The binder covered a largely helical face of the ribosomal processing cysteine protease Prp from Erysipelothrix sp., where aromatic and aliphatic side chains lay among polar and acidic neighbours. Structures and mutational effects alike came from computation, and none was measured experimentally.

Target sequence: MISVIFNKQDDKFVSMTVTGHANFDDLGEDVVCAGVSSIIFGALNGFDELAKDNFDIVVTENLITVNVLESVCISDKLLSFVHLQLKTVEQQYSDNIGITIMEV

Starting design, an 89-residue minibinder: HRHRRFSKEDLRAFVEMAKSFLQNLLRAYHRHHHHHHHHHHHRHYFYANLFDPADGEYVPIRIRLSPPAARLARRLLRATEDFLEELDQ

Both binder helices met at the target's Phe81, while the binder's first strand ran past target Phe41, Asn45 and Asp48. Each mutant was made from, and compared with, the best design so far, called the incumbent.

## Asp52 to glycine

D52G was predicted to impair binding. Asp52, in the binder's first strand, had only grazed target Val59, yet the mutant could not be placed reliably on the target. So marginal a contact does not explain the result, although glycine may have loosened the strand.

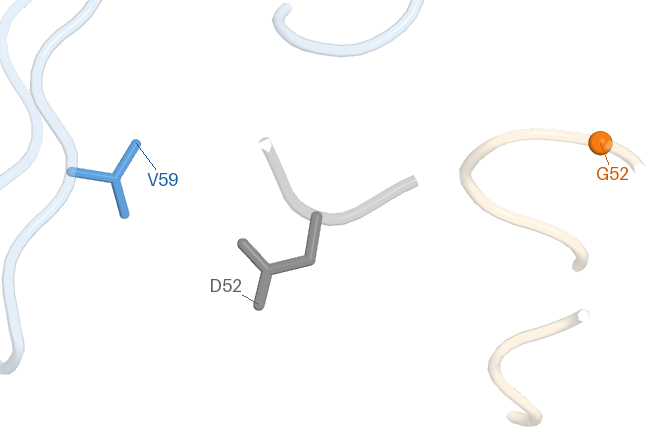
D52G near target Val59, with the mutant laid onto the earlier pose, the old side chain in gray, the new residue in orange and the target in blue. Throughout, dashed lines are the polar contacts of just the one model drawn; the description keeps to bonds found in a majority of the models.

## Leu11, Pro53 and Ala54

Predicted binding was weaker with L11D, P53Y and A54E together. Leu11, in the binder's first helix, had rested against target Ile74, Lys77 and Leu78, and the loop residues Pro53 and Ala54 against target Val59, with Pro53 also reaching Leu44. No dependable pose emerged. A charge in the greasy site of Leu11 was plausibly costly, but the mutations were not separated.

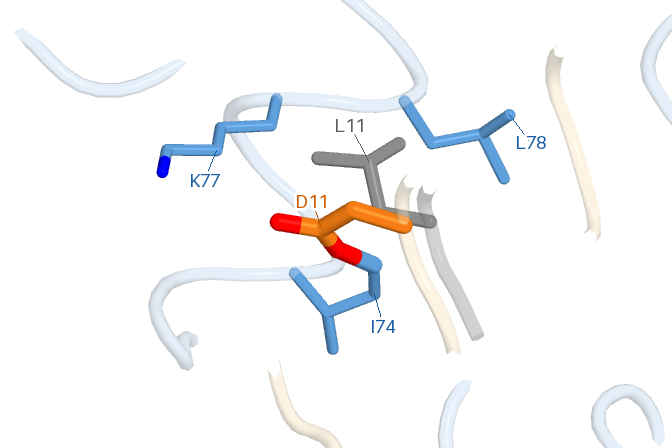
L11D beside target Ile74, Lys77 and Leu78.

## Arg4 to phenylalanine

R4F was computed to be unfavorable. Arg4, in the binder's N-terminal loop, had held no persistent contact with the target, and the mutant's placement was uncertain, so the contacts offered no explanation.

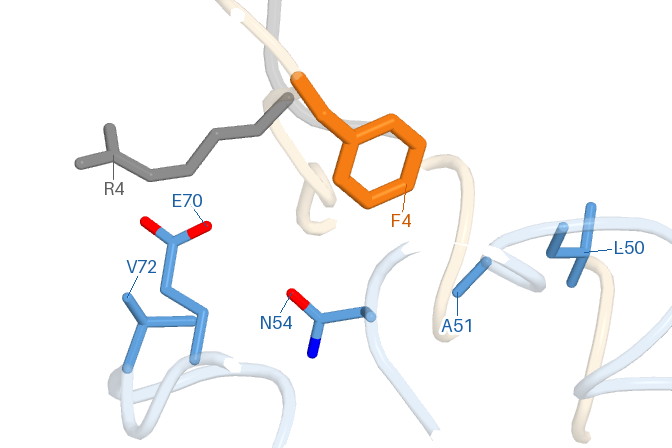
R4F with target Leu50, Ala51, Asn54, Glu70 and Val72.

## Leu72 to phenylalanine

With L72F, predicted affinity was lower. Leu72, in the binder's second helix, had lain against target Val89 and Tyr93. Phenylalanine kept the hydrophobic character but gave no convincing complex, suggesting that shape also mattered here.

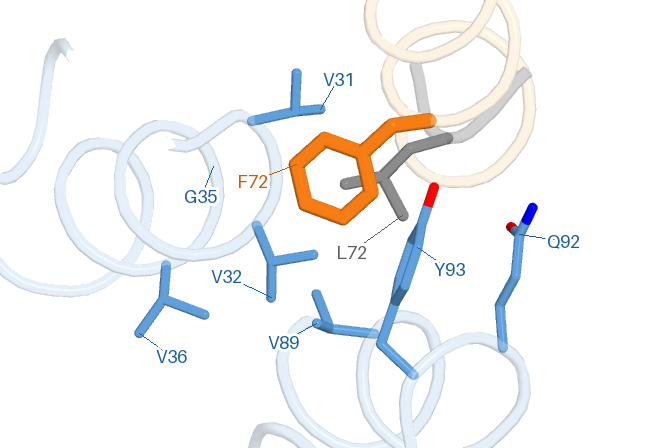
L72F among target residues including Val31, Val89, Gln92 and Tyr93.

## Leu72 to asparagine

L72N also weakened predicted binding. Asparagine is close to leucine in size but offered a polar amide to target Val89 and Tyr93, and the binding mode was again unresolved. Together, the two substitutions suggested a preference for a moderately sized aliphatic side chain.

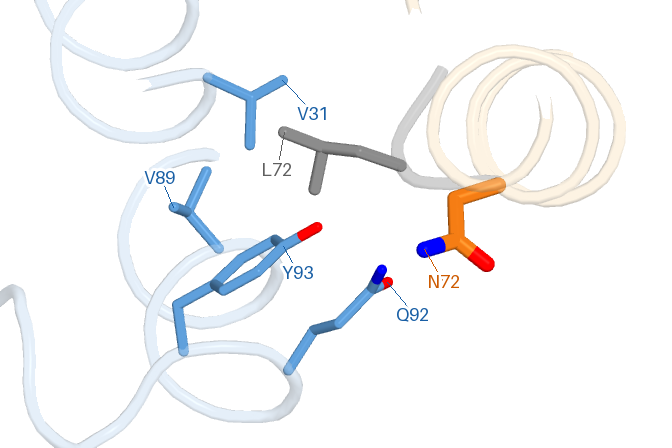
L72N laid onto the earlier pose, with target Val31, Val89, Gln92 and Tyr93.

## Val15 to leucine

The mutation V15L was predicted to impair binding. Val15, in the binder's first helix, had touched target Phe81, whereas the mutant had no trustworthy pose. The longer leucine may have crowded a ring already surrounded by binder side chains.

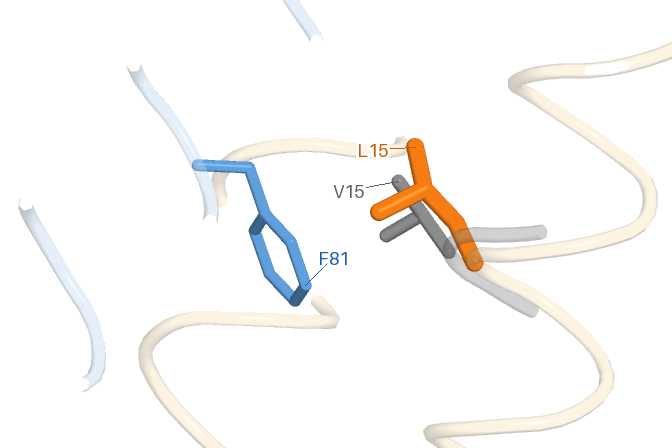
V15L next to target Phe81.

## Ile63 to valine

I63V lowered predicted affinity. Ile63, in the binder's second strand, had merely brushed target Ser38, which hardly accounts for the mutant's ill-defined placement. Shortening the side chain may instead have disturbed the binder's own packing.

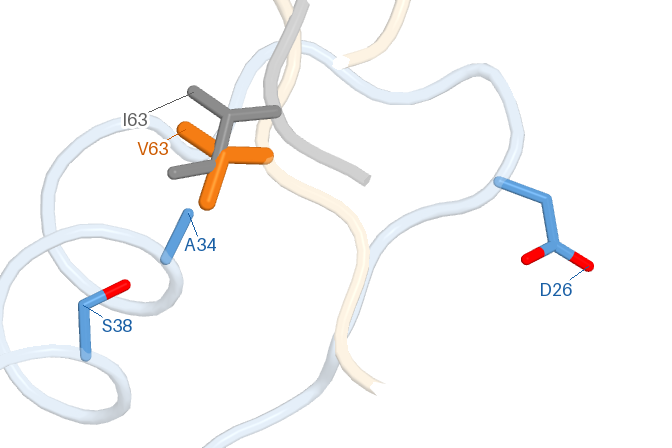
I63V with target Asp26, Ala34 and Ser38.

## Leu76 to tryptophan

For L76W, predicted binding was weaker. Leu76, in the binder's second helix, had fitted among target Ile39, Gln85 and Thr88. The mutant could not be positioned with confidence, possibly because the indole was too large for that space.

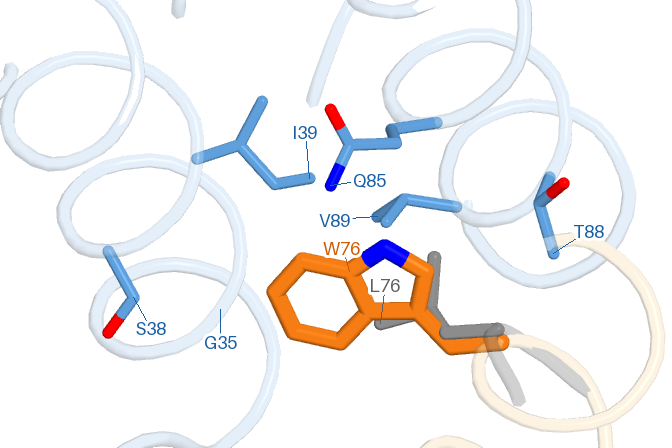
L76W among target residues including Ile39, Gln85 and Thr88.

## Phe6 to leucine

F6L made predicted binding much stronger, and this mutant replaced the starting design as the incumbent. In the binder's N-terminal loop, Phe6 had contacted target Leu50, Ala51, Ile74 and Leu78; leucine exchanged Leu50 for Ser75 and kept the rest. A smaller, branched side chain perhaps settled into this hydrophobic patch more easily than a rigid ring. Farther away, binder Asp52 and Val59 reached target Phe41 and binder Pro53 met Asp48, while binder Leu72 left Tyr93.

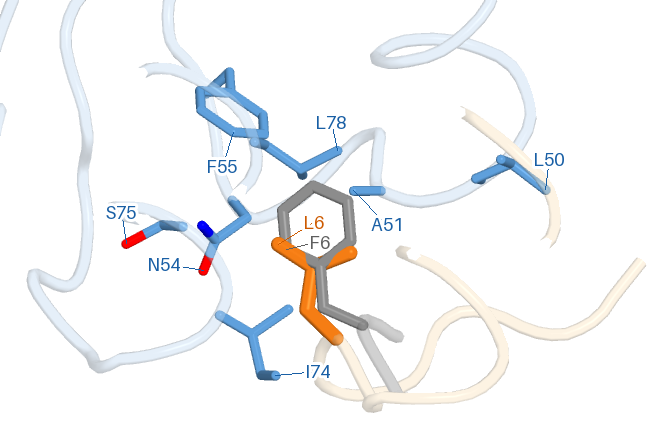
F6L with target residues including Leu50, Ala51, Ile74, Ser75 and Leu78.

## Ser7, Ile61 and Arg64

The combination of S7T, I61Y and R64L was computed to be favorable, and all three were carried forward. Binder loop residue 7 only skimmed target Ile74 before and after. In the second strand, Ile61 had touched target Leu27, whereas Tyr61 lay against target Phe24 and Ser37 and hydrogen-bonded to the serine, a pairing suited to a ring bearing a hydroxyl. Position 64 traded a salt bridge with target Glu29 for packing against Gly28.

Binder Pro53 also shifted from target Asp48 to Val59, binder Tyr58 met Asn45, and the recently gained Phe41 contacts disappeared. No single mutation could be credited.

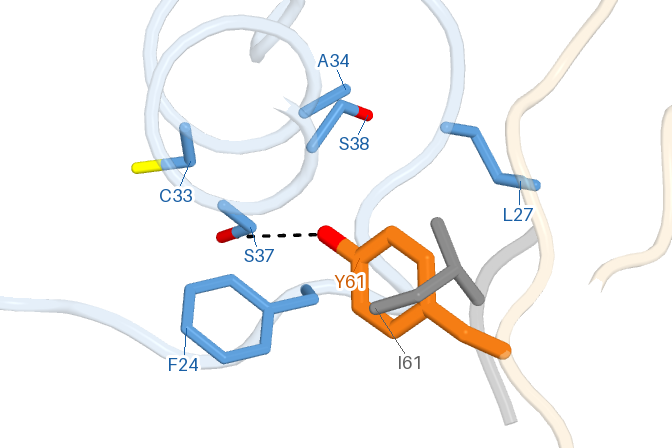
I61Y with target residues including Phe24, Leu27 and Ser37.

## Met17, Phe51 and Leu64

M17I, F51W and L64V jointly gave lower predicted affinity. Met17, in the binder's first helix, had covered target Gly46 and Leu50, but isoleucine scarcely reached Glu49 and Leu50. In the first strand, Trp51 kept the backbone hydrogen bond to target Asn45 and the contact with Asp48, but lost packing against Leu44 and Asn45. Binder Val64 only grazed target Gly28 and Glu29. Although binder Leu72 regained Tyr93, looser packing across the mutated sites was a plausible cause.

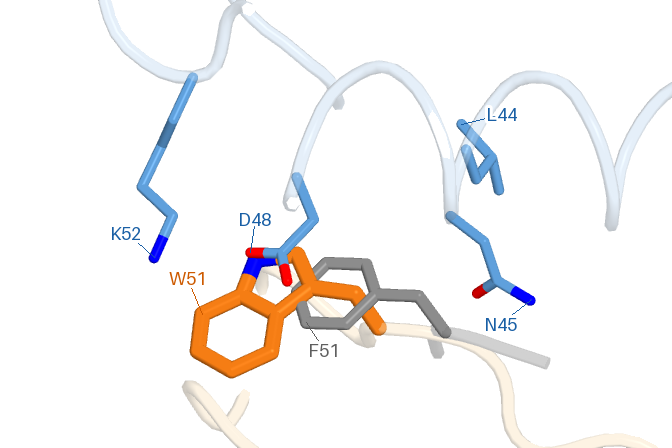
F51W with target Leu44, Asn45, Asp48 and Lys52.

## Asp10, Phe14 and Ala69

Predicted binding was far weaker with D10S, F14N and A69M. Phe14, in the binder's first helix, had filled a pocket formed by target Ala43, Gly46, Phe47, Leu78, Phe81 and Val82; the small, polar asparagine touched only Leu50. Binder His3 also lost target Asp53. New contacts, including binder Ser10 with target Leu50 and second-helix Met69 with target Val31, did not compensate. Emptying the pocket was the likeliest cause, though F14N was never examined alone.

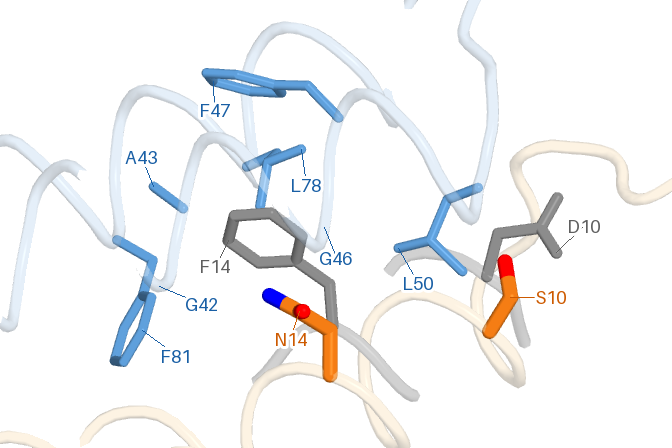
F14N and D10S with target residues including Phe47, Leu50, Leu78 and Phe81.

## Thr80 to lysine

T80K was computed to be strongly unfavorable. Thr80, in the binder's second helix, had sat against target Phe81, and the mutant yielded no credible bound arrangement. A long, charged side chain was probably hard to accommodate beside that enclosed ring.

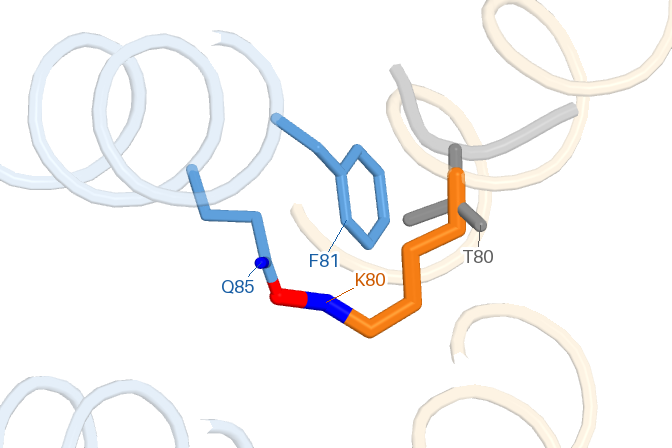
T80K beside target Phe81 and Gln85.

## Leu50 to arginine

L50R was predicted to improve binding and became part of the incumbent. The binder's Leu50, in the first strand, had leaned on target Phe41. Arginine preserved that contact and added a salt bridge to target Asp25, so its long side chain apparently served both an aromatic and an acidic neighbour. Elsewhere, binder His3 hydrogen-bonded to target Glu70, and binder Tyr61 and Leu64 met Phe41 and Glu29 respectively, while binder Pro53 lost Leu44.

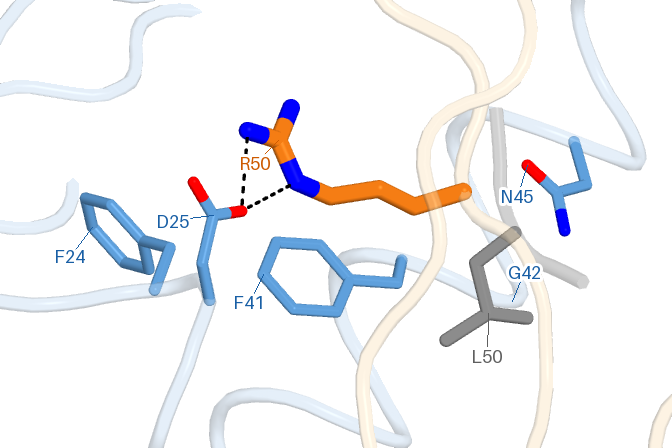
L50R with target Phe24, Asp25, Phe41, Gly42 and Asn45.

## Phe51 to asparagine

Predicted affinity was lower after F51N. Binder Phe51 had packed against target Asn45 and Asp48, with a backbone hydrogen bond to the former. Asparagine still touched and hydrogen-bonded to Asn45 but gave up Asp48. Binder Met17 also lost target Asn45 and Gly46, and the His3 bond to target Glu70 vanished. A phenyl ring may have suited this surface better than a small amide or, less certainly, the indole tried earlier in combination.

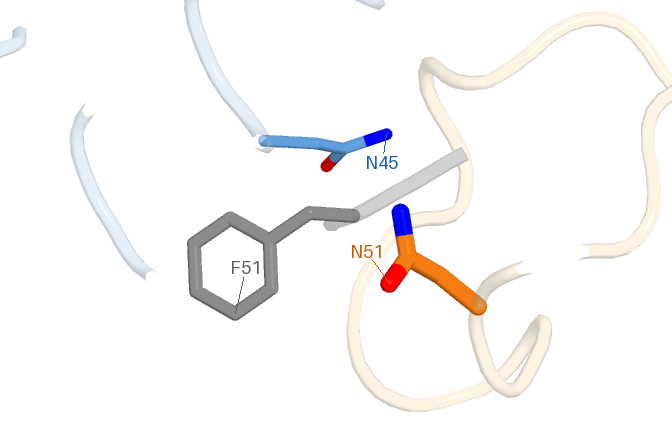
F51N beside target Asn45, with the old binder laid onto the new pose.

## Arg43 to glutamine

R43Q left predicted binding essentially unchanged, and the incumbent was retained. Arg43, in a binder loop, had packed against target Glu29 and formed a salt bridge with it. Glutamine made a hydrogen bond instead, and binder His3 lost its bond to target Glu70. A neutral polar partner thus seemed sufficient for Glu29.

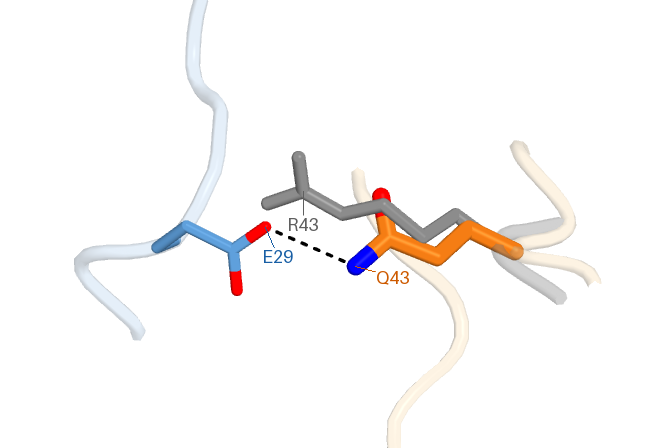
R43Q beside target Glu29.

## The resulting design

The best design carried F6L, S7T, L50R, I61Y and R64L. Its interface was modelled with confidence, and its predicted binding was much stronger than that of the starting design.

Final sequence: HRHRRLTKEDLRAFVEMAKSFLQNLLRAYHRHHHHHHHHHHHRHYFYANRFDPADGEYVPYRILLSPPAARLARRLLRATEDFLEELDQ

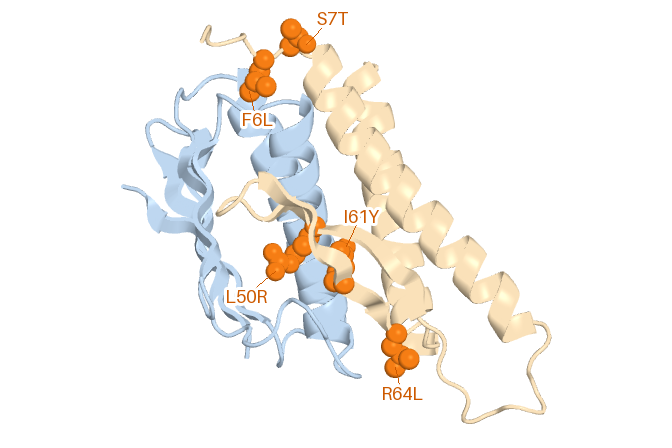
The final complex, with the target in pale blue, the binder in pale orange and the side chains that differ from the start as orange spheres.

The predictions favored a closely fitted hydrophobic core. Binder Phe14 occupied the pocket beside target Phe81, with binder Val15, Ala18, Thr80 and Phe83 around that ring. Leucine suited binder positions 6 and 11, against target Ile74 and Leu78, and positions 72 and 76, against target Val89 and Ile39 respectively. On the binder's strands, the predictions favored phenylalanine at 51 by target Asn45, arginine at 50 spanning target Phe41 and Asp25, and, as part of a combination, tyrosine at 61 and leucine at 64. Position 43 accepted arginine or glutamine.

They disfavored extra bulk at binder positions 15, 72 and 76, asparagine at 51 or 72, lysine at 80 and, judging only from combined mutations, polar residues at 11 and 14. Phenylalanine at 4, glycine at 52 and valine at 63 were also computed to be unfavorable, so having little contact with the target did not make a position safe to change.